Interviewer: This site on a phage protein mixes acidic side chains and exposed backbone with aromatic rings, so an antibody Fv has to satisfy polar groups while covering greasy ones.

The target sequence is: MALTKINVEIFVEMYDCECCGAYDTVSVTDDKGNDWYYDGHFGGTNCPFPIKTYSIRETKKNARKWYRENGFDAKISVSDKRM

The starting Fv is: VH: DVQLQESGPSLVKPSQTLSLTCSVTGDSIRRASWSWIRKFPGNRLEYMGYVNYREETGYNPSLKSRISITRDTSKNQYYLDLNSVTTEDTATYYCANGNLDYWGQGTLVTVSA VL: DIVLTQSPATLSVTPGNSVSLSCRASQSVYSILHWYQQKSHESPRLLIKYATQSFSGIPSRFSGSGSGTDFTLSINSVETEDFGMYFCQQSYENPQTFGGGTKLEIK

Predicted structure:
Amino acid sequence: MALTKINVEIFVEMYDCECCGAYDTVSVTDDKGNDWYYDGHFGGTNCPFPIKTYSIRETKKNARKWYRENGFDAKISVSDKRM
Amino acid sequence: DVQLQESGPSLVKPSQTLSLTCSVTGDSIRRASWSWIRKFPGNRLEYMGYVNYREETGYNPSLKSRISITRDTSKNQYYLDLNSVTTEDTATYYCANGNLDYWGQGTLVTVSA
Amino acid sequence: DIVLTQSPATLSVTPGNSVSLSCRASQSVYSILHWYQQKSHESPRLLIKYATQSFSGIPSRFSGSGSGTDFTLSINSVETEDFGMYFCQQSYENPQTFGGGTKLEIK
């Protein structure tokens, strides 16, 4: 059975908070209007799959698994601005 | 915490454009998607559409030629324009984030001659 | 468009009893089905996302189940603050759609 194609974008950034120091954020968006994020300092996310700021490879794996379980073949691109 | 607040006219005449603003506080709208939803008399909810961080939009096909959702990240606001309204567009309009986790208070817009 | 049919339209319950609300989709939405509560003069409040995942701050007496086309919201030991409207919503395909709602009222 063919899965529906979906484009997914993962943004990774580092914020330098004056009072809190530097921390990573990850946001995930797709072309269906989903938008989730993880704030590495405050934690928490409304994302249905685990986000690992220390492993983009693992985050991509978790995303593909969730999308596949829900009928999608995810094409994932990553913009990692920490480098 | 993120807070959303709708603003705009409460009364619009038929054939005019309904224009609403959503002001977002507590987070930047720059990297997120933002939605409009409306609730008609009789408790029927309709998803209208969204705008994402690339300013791409996804609209309900029932509204496609009449709707425009735009944003202004410098003001941390996003907007709804609905052209050529009729009395059937009378509803409470809500702004919300892209996944509908957080909603504004809603604003009643009446379309009447 | 994916039609979400909620039943019953109205559900009368004595506080302390448990209830289940049904949402049926006209085609599979997999797990991409969400539940909202709306009380009079308030905005909708997300309860359950992705069929089974409790949203932050939602009391544990609310739970969701189902996948594909048949979904249930369960409320264990209904409290007086739980009365109001309940809507299901799918975000699997455009346009996103809502069910017609179930009114939960005191018996």

How do the two meet?

Designer: Every structure and outcome here comes from computation, and none from an experiment. Numbering runs sequentially along each chain, with H: marking the heavy chain, L: the light chain, and no prefix the target. The heavy chain faces the target's strands, where H:R31 pairs with E13, H:R54 pairs with E9, and H:S33 and H:N99 hydrogen-bond to D35. The light chain covers W36, loop residue P48, and helix residues W66 and N70.

Interviewer: What comes of Y to H at position L:30, in CDR-L1?

Designer: It underperforms the starting design in silico. L:Y30 rests against N70 and G71, at the end of the helix, whereas the mutant cannot be placed reliably. Histidine's smaller, more polar ring may cover that surface less well.

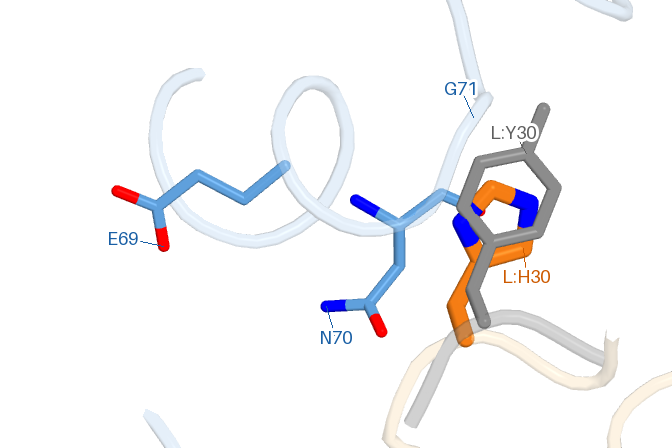
Y to H at position L:30 near E69, N70 and G71, with the old side chain gray, the new one orange and target residues blue. These views use one predicted model apiece and draw its polar contacts as dashes; the text counts only contacts that most of the models share.

Interviewer: And R to Y at position H:31, in CDR-H1, with Y to K at position L:50, in CDR-L2?

Designer: That is a large predicted loss. The mutations remove the salt bridge to E13 and a tyrosine that hydrogen-bonds to W36 while lying against W36, P48 and W66. No dependable pose emerges. Lysine seems ill suited to that nonpolar patch, but this mutant cannot separate the two effects.

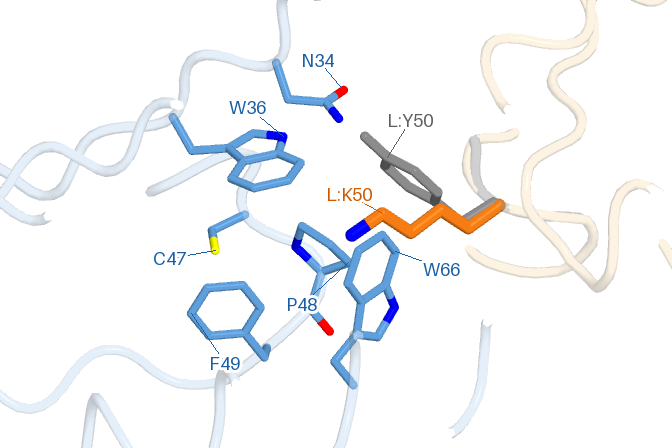
Y to K at position L:50, laid onto the earlier design's pose, near W36, P48 and W66.

Interviewer: What about R to P at position H:30, in CDR-H1?

Designer: The mutant is superior by the score and becomes the incumbent, the best design so far. The arginine only grazes E13, while proline sits against Y15 and Y37, and H:I29 now reaches Y37 too. H:Y50 loses its bond to the D31 backbone, and H:Y53 its packing against E9. Proline stacks well on aromatic rings and restricts the backbone, either of which could help.

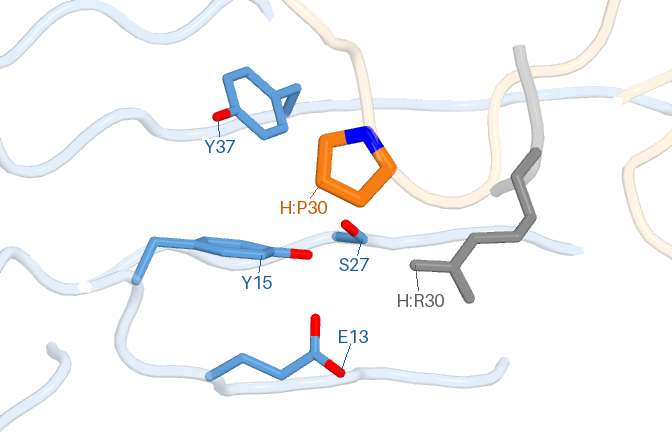
R to P at position H:30, with the old binder laid onto the new pose, near E13, Y15 and Y37.

Interviewer: How about I to S at position H:29, together with S to L at position L:54, in CDR-L2?

Designer: The pair brings a predicted gain, and both are carried forward. H:S29 keeps the Y37 contact, and its hydroxyl allows a hydrogen bond to S27. H:R31 also settles against S27 and L:F55 against N46, while H:Y53 leaves T29. Neither residue at L:54 touches the target consistently. The serine has the more visible role, but the credit cannot be divided.

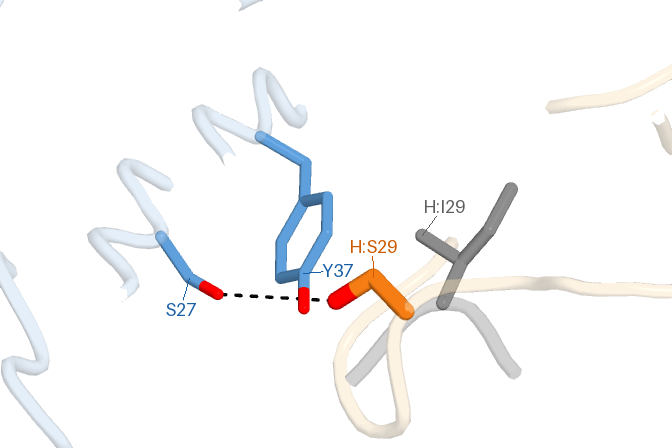
I to S at position H:29, beside S27 and Y37.

Interviewer: What does N to Y at position H:99, in CDR-H3, do?

Designer: It is predicted to be severely damaging. Tyrosine keeps asparagine's bond to the D35 backbone, adds one to the Y37 backbone, and touches D35, W36, Y37, T45 and N46. H:P30 also meets Y15. However, H:S29 loses its bond to S27, H:S33 loses its bond to D35, and H:Y50 leaves K32. The ring probably makes room for itself by displacing its neighbors, so extra contact can be a poor trade.

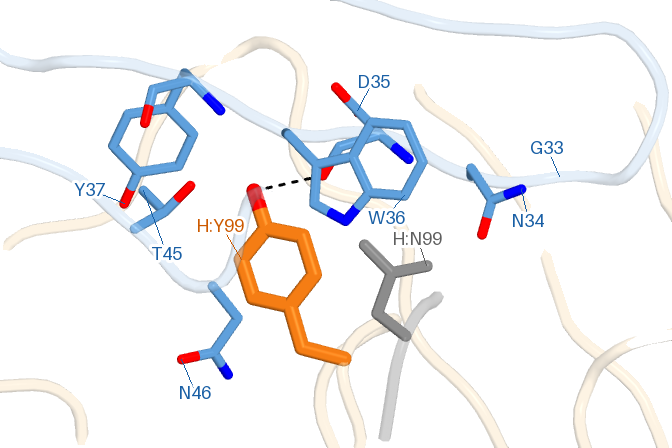
N to Y at position H:99, among D35, W36, Y37, T45 and N46.

Interviewer: And Y to F at position L:50?

Designer: It falls far below the incumbent by the score. Phenylalanine still lies against W36, P48 and W66, but has no hydroxyl to bond with W36. The bond from H:S33 to D35 and the packing of L:K49 against N46 also go. I infer that the hydroxyl helps hold the whole interface in register.

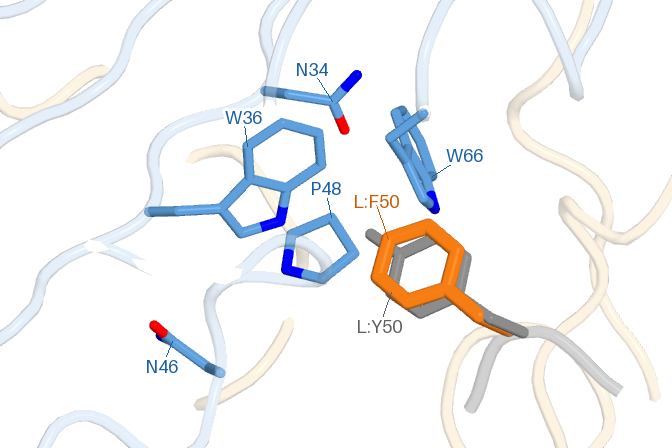
Y to F at position L:50, beside W36, P48 and W66.

Interviewer: What happens with S to R at position H:33, in CDR-H1, plus E to S at position L:93, in CDR-L3?

Designer: The mutant underperforms badly in silico. Arginine keeps serine's backbone bond to D35 and presses against G33, while H:Y50 loses K32. At L:93, a faint contact with K32 disappears. Crowding by the arginine is plausible, though either mutation could be responsible.

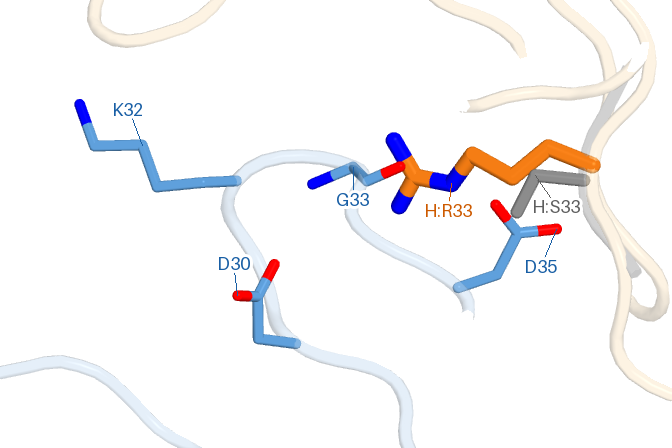
S to R at position H:33, near K32, G33 and D35.

Interviewer: And E to G at position L:93, alone?

Designer: That is predicted to be tolerated, with no clear change, so the incumbent stays. Both residues merely brush K32, and L:K49 and L:Q53 slip away from N46 and P48. The glutamate appears dispensable, which casts suspicion on H:R33 in the previous mutant.

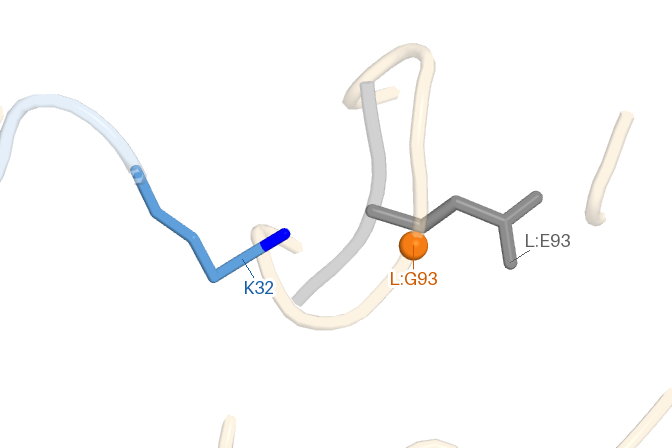
E to G at position L:93, near K32.

Interviewer: What of S to R at position H:33 with F to Q at position L:55, in CDR-L2?

Designer: A steep predicted loss follows. H:R33 retains the backbone bond to D35, touches G33 and D35, and bonds to the G33 backbone. Meanwhile H:Y50 loses K32 and G33, and H:Y53 loses F11. L:Q55 hardly reaches N46, which the phenylalanine covers. Arginine is never tested alone, but both mutants containing it disturb H:Y50, suggesting too little room for a long side chain.

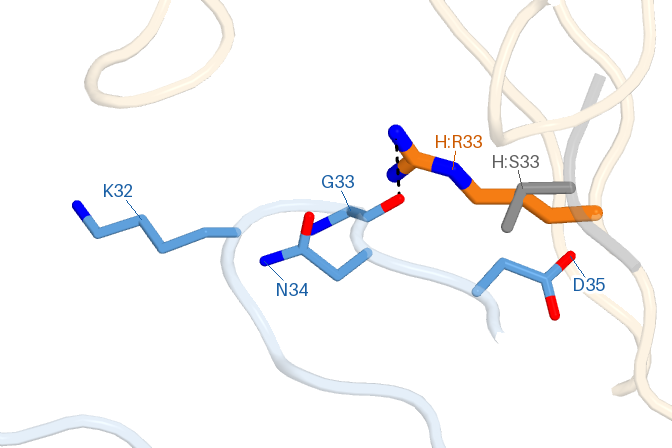
S to R at position H:33, beside G33, N34 and D35.

Interviewer: How does Y to F at position L:92, in CDR-L3, fare?

Designer: It is level with the incumbent by the score and is not kept. The ring still meets F72, although the backbone bond to K32 and the contact of L:Q53 with P48 drop out. Unlike at L:50, the ring seems sufficient without its hydroxyl.

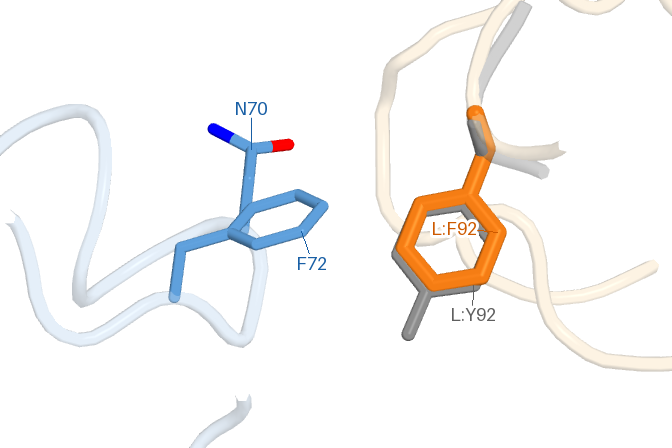
Y to F at position L:92, near N70 and F72.

Interviewer: And R to Y at position H:31, by itself?

Designer: The prediction is essentially unchanged, so arginine stays. Tyrosine lies against F11 and S27 as arginine does, and replaces the E13 salt bridge with hydrogen bonds to E13 and K81. L:K49 comes off N46. A positive charge therefore looks optional here. That points to L:K50 as the trouble in the earlier pair, although the background has since changed.

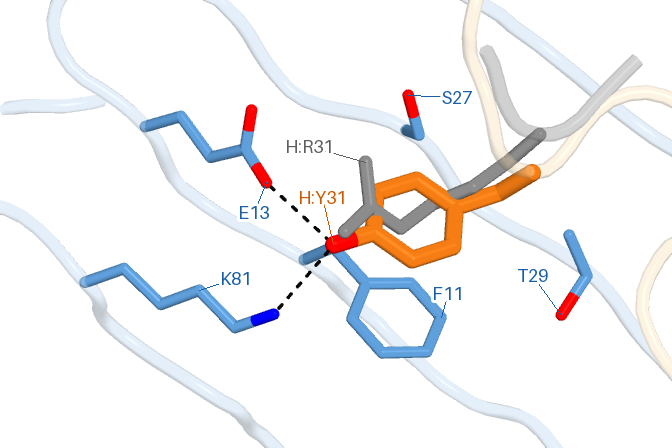
R to Y at position H:31, among F11, E13, S27 and K81.

Interviewer: What about I to L at position L:32, in CDR-L1?

Designer: It outperforms the incumbent in silico and takes its place. Both isomers touch W66 and N70. H:Y53 regains T29, while L:S31 loses a hydrogen bond to N70, and L:K49 and L:Q53 stop packing against N46 and P48. These contacts do not explain the gain. Leucine branches farther from the backbone and may simply fit the helix better.

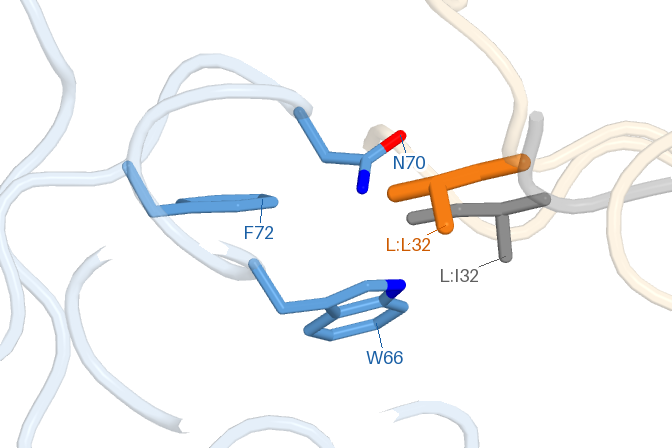
I to L at position L:32, near W66, N70 and F72.

Interviewer: And N to D at position L:94, in CDR-L3?

Designer: It is neutral by the score and is not adopted. Asparagine scarcely reaches K32, whereas aspartate forms a salt bridge with it. The cost of taking both charges out of water may cancel their attraction.

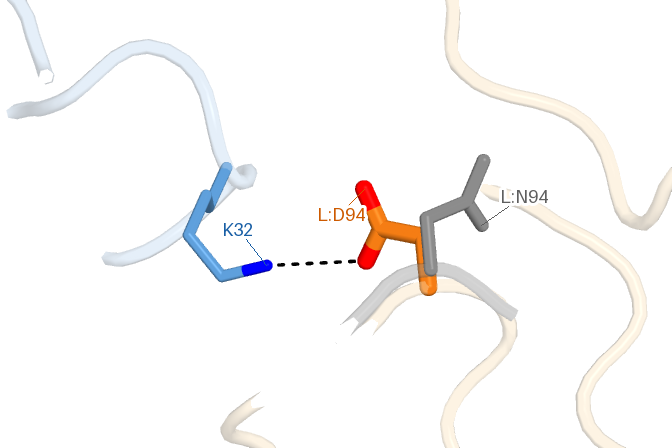
N to D at position L:94, beside K32.

Interviewer: What comes of S to T at position H:29 with L to Y at position L:32?

Designer: The combination is predicted to be heavily damaging. In the incumbent, H:S29 touches Y37, and L:L32 lies against W66 and N70. The mutant's pose is too uncertain to read. Tyrosine may be too bulky for a spot that takes leucine or isoleucine, but threonine cannot be ruled out as the cause.

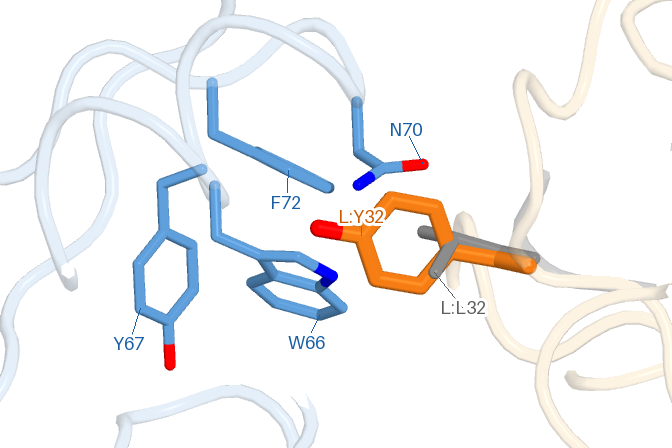
L to Y at position L:32, laid onto the earlier design's pose, near W66, Y67, N70 and F72.

Interviewer: Suppose Y to F at position L:92 and N to D at position L:94 come together?

Designer: They give neither a predicted gain nor a loss, and the incumbent stands. L:F92 keeps both the F72 contact and the backbone bond to K32, while L:D94 again makes its salt bridge to K32. The pair behaves as each mutation does alone.

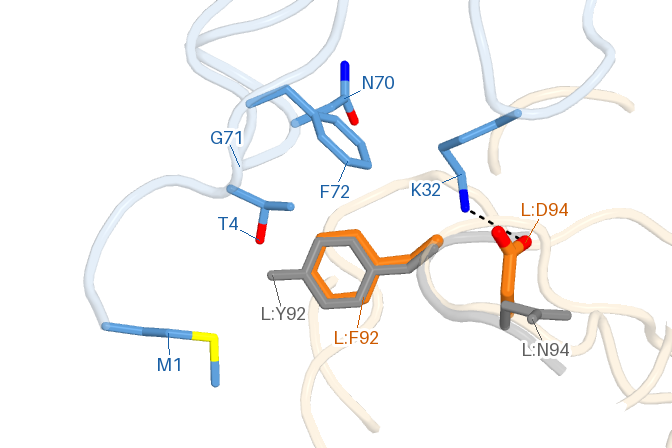
Y to F at position L:92 and N to D at position L:94, near K32, N70, G71 and F72.

Interviewer: And R to Y at position H:31, now with L:L32 in place?

Designer: It ties with the incumbent in silico and is not retained. Tyrosine again covers F11 and S27 and trades the E13 salt bridge for a hydrogen bond. H:S33 loses its backbone bond to D35, so losing that bond cannot by itself explain the large predicted losses at H:99 and L:50.

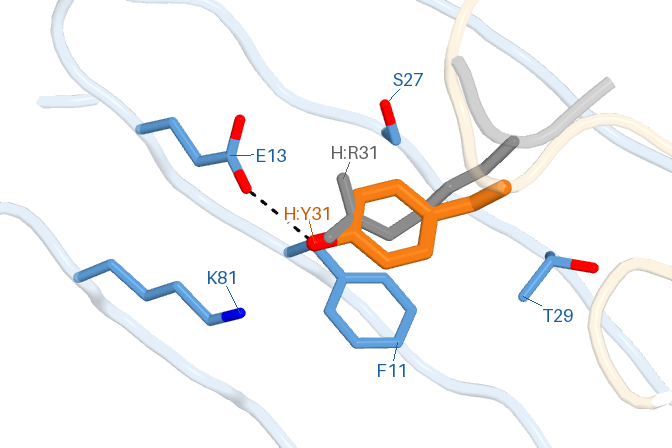
R to Y at position H:31, beside F11, E13 and S27.

Interviewer: Which design comes out best overall?

Designer: The one carrying H:S29, H:P30, L:L32 and L:L54. It is far superior to the start by the score, though its predicted interface is only moderately confident.

Its sequence is: VH: DVQLQESGPSLVKPSQTLSLTCSVTGDSSPRASWSWIRKFPGNRLEYMGYVNYREETGYNPSLKSRISITRDTSKNQYYLDLNSVTTEDTATYYCANGNLDYWGQGTLVTVSA VL: DIVLTQSPATLSVTPGNSVSLSCRASQSVYSLLHWYQQKSHESPRLLIKYATQLFSGIPSRFSGSGSGTDFTLSINSVETEDFGMYFCQQSYENPQTFGGGTKLEIK

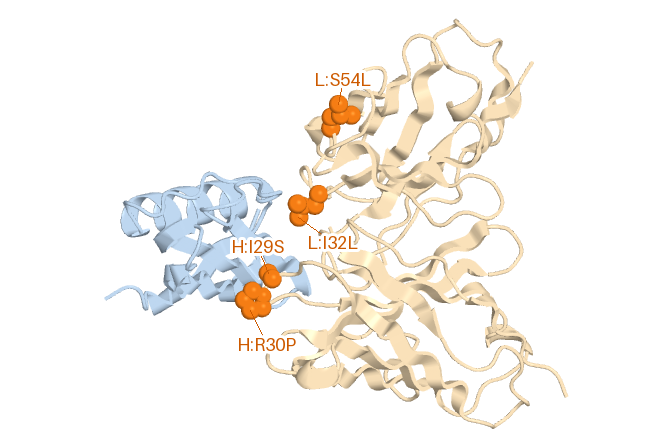
The whole final complex, with the target pale blue, the binder pale orange and side chains that differ from the start as orange spheres.

Interviewer: So what does this target want from a binder?

Designer: On the light chain, the predictions favor tyrosine at L:50, with its ring against P48 and W66 and its hydroxyl at W36. They prefer leucine at L:32 against the helix and tyrosine over histidine at L:30, while either tyrosine or phenylalanine at L:92 covers F72.

On the heavy chain, they favor compact residues at H:33 and H:99 beside D35, proline at H:30, and possibly serine at H:29 against Y37. H:31 can be arginine or tyrosine, since both cover F11 and offer E13 a polar partner. H:Y50, H:Y53, H:R54 and H:D101 also carry the modelled interface, around K32, F11, E9 and N46, but no substitutes are tested there.

An added salt bridge to K32 brings no predicted benefit. The predictions argue against removing the L:50 hydroxyl, against a bulky ring at H:99 and, less certainly, against arginine at H:33 or tyrosine at L:32.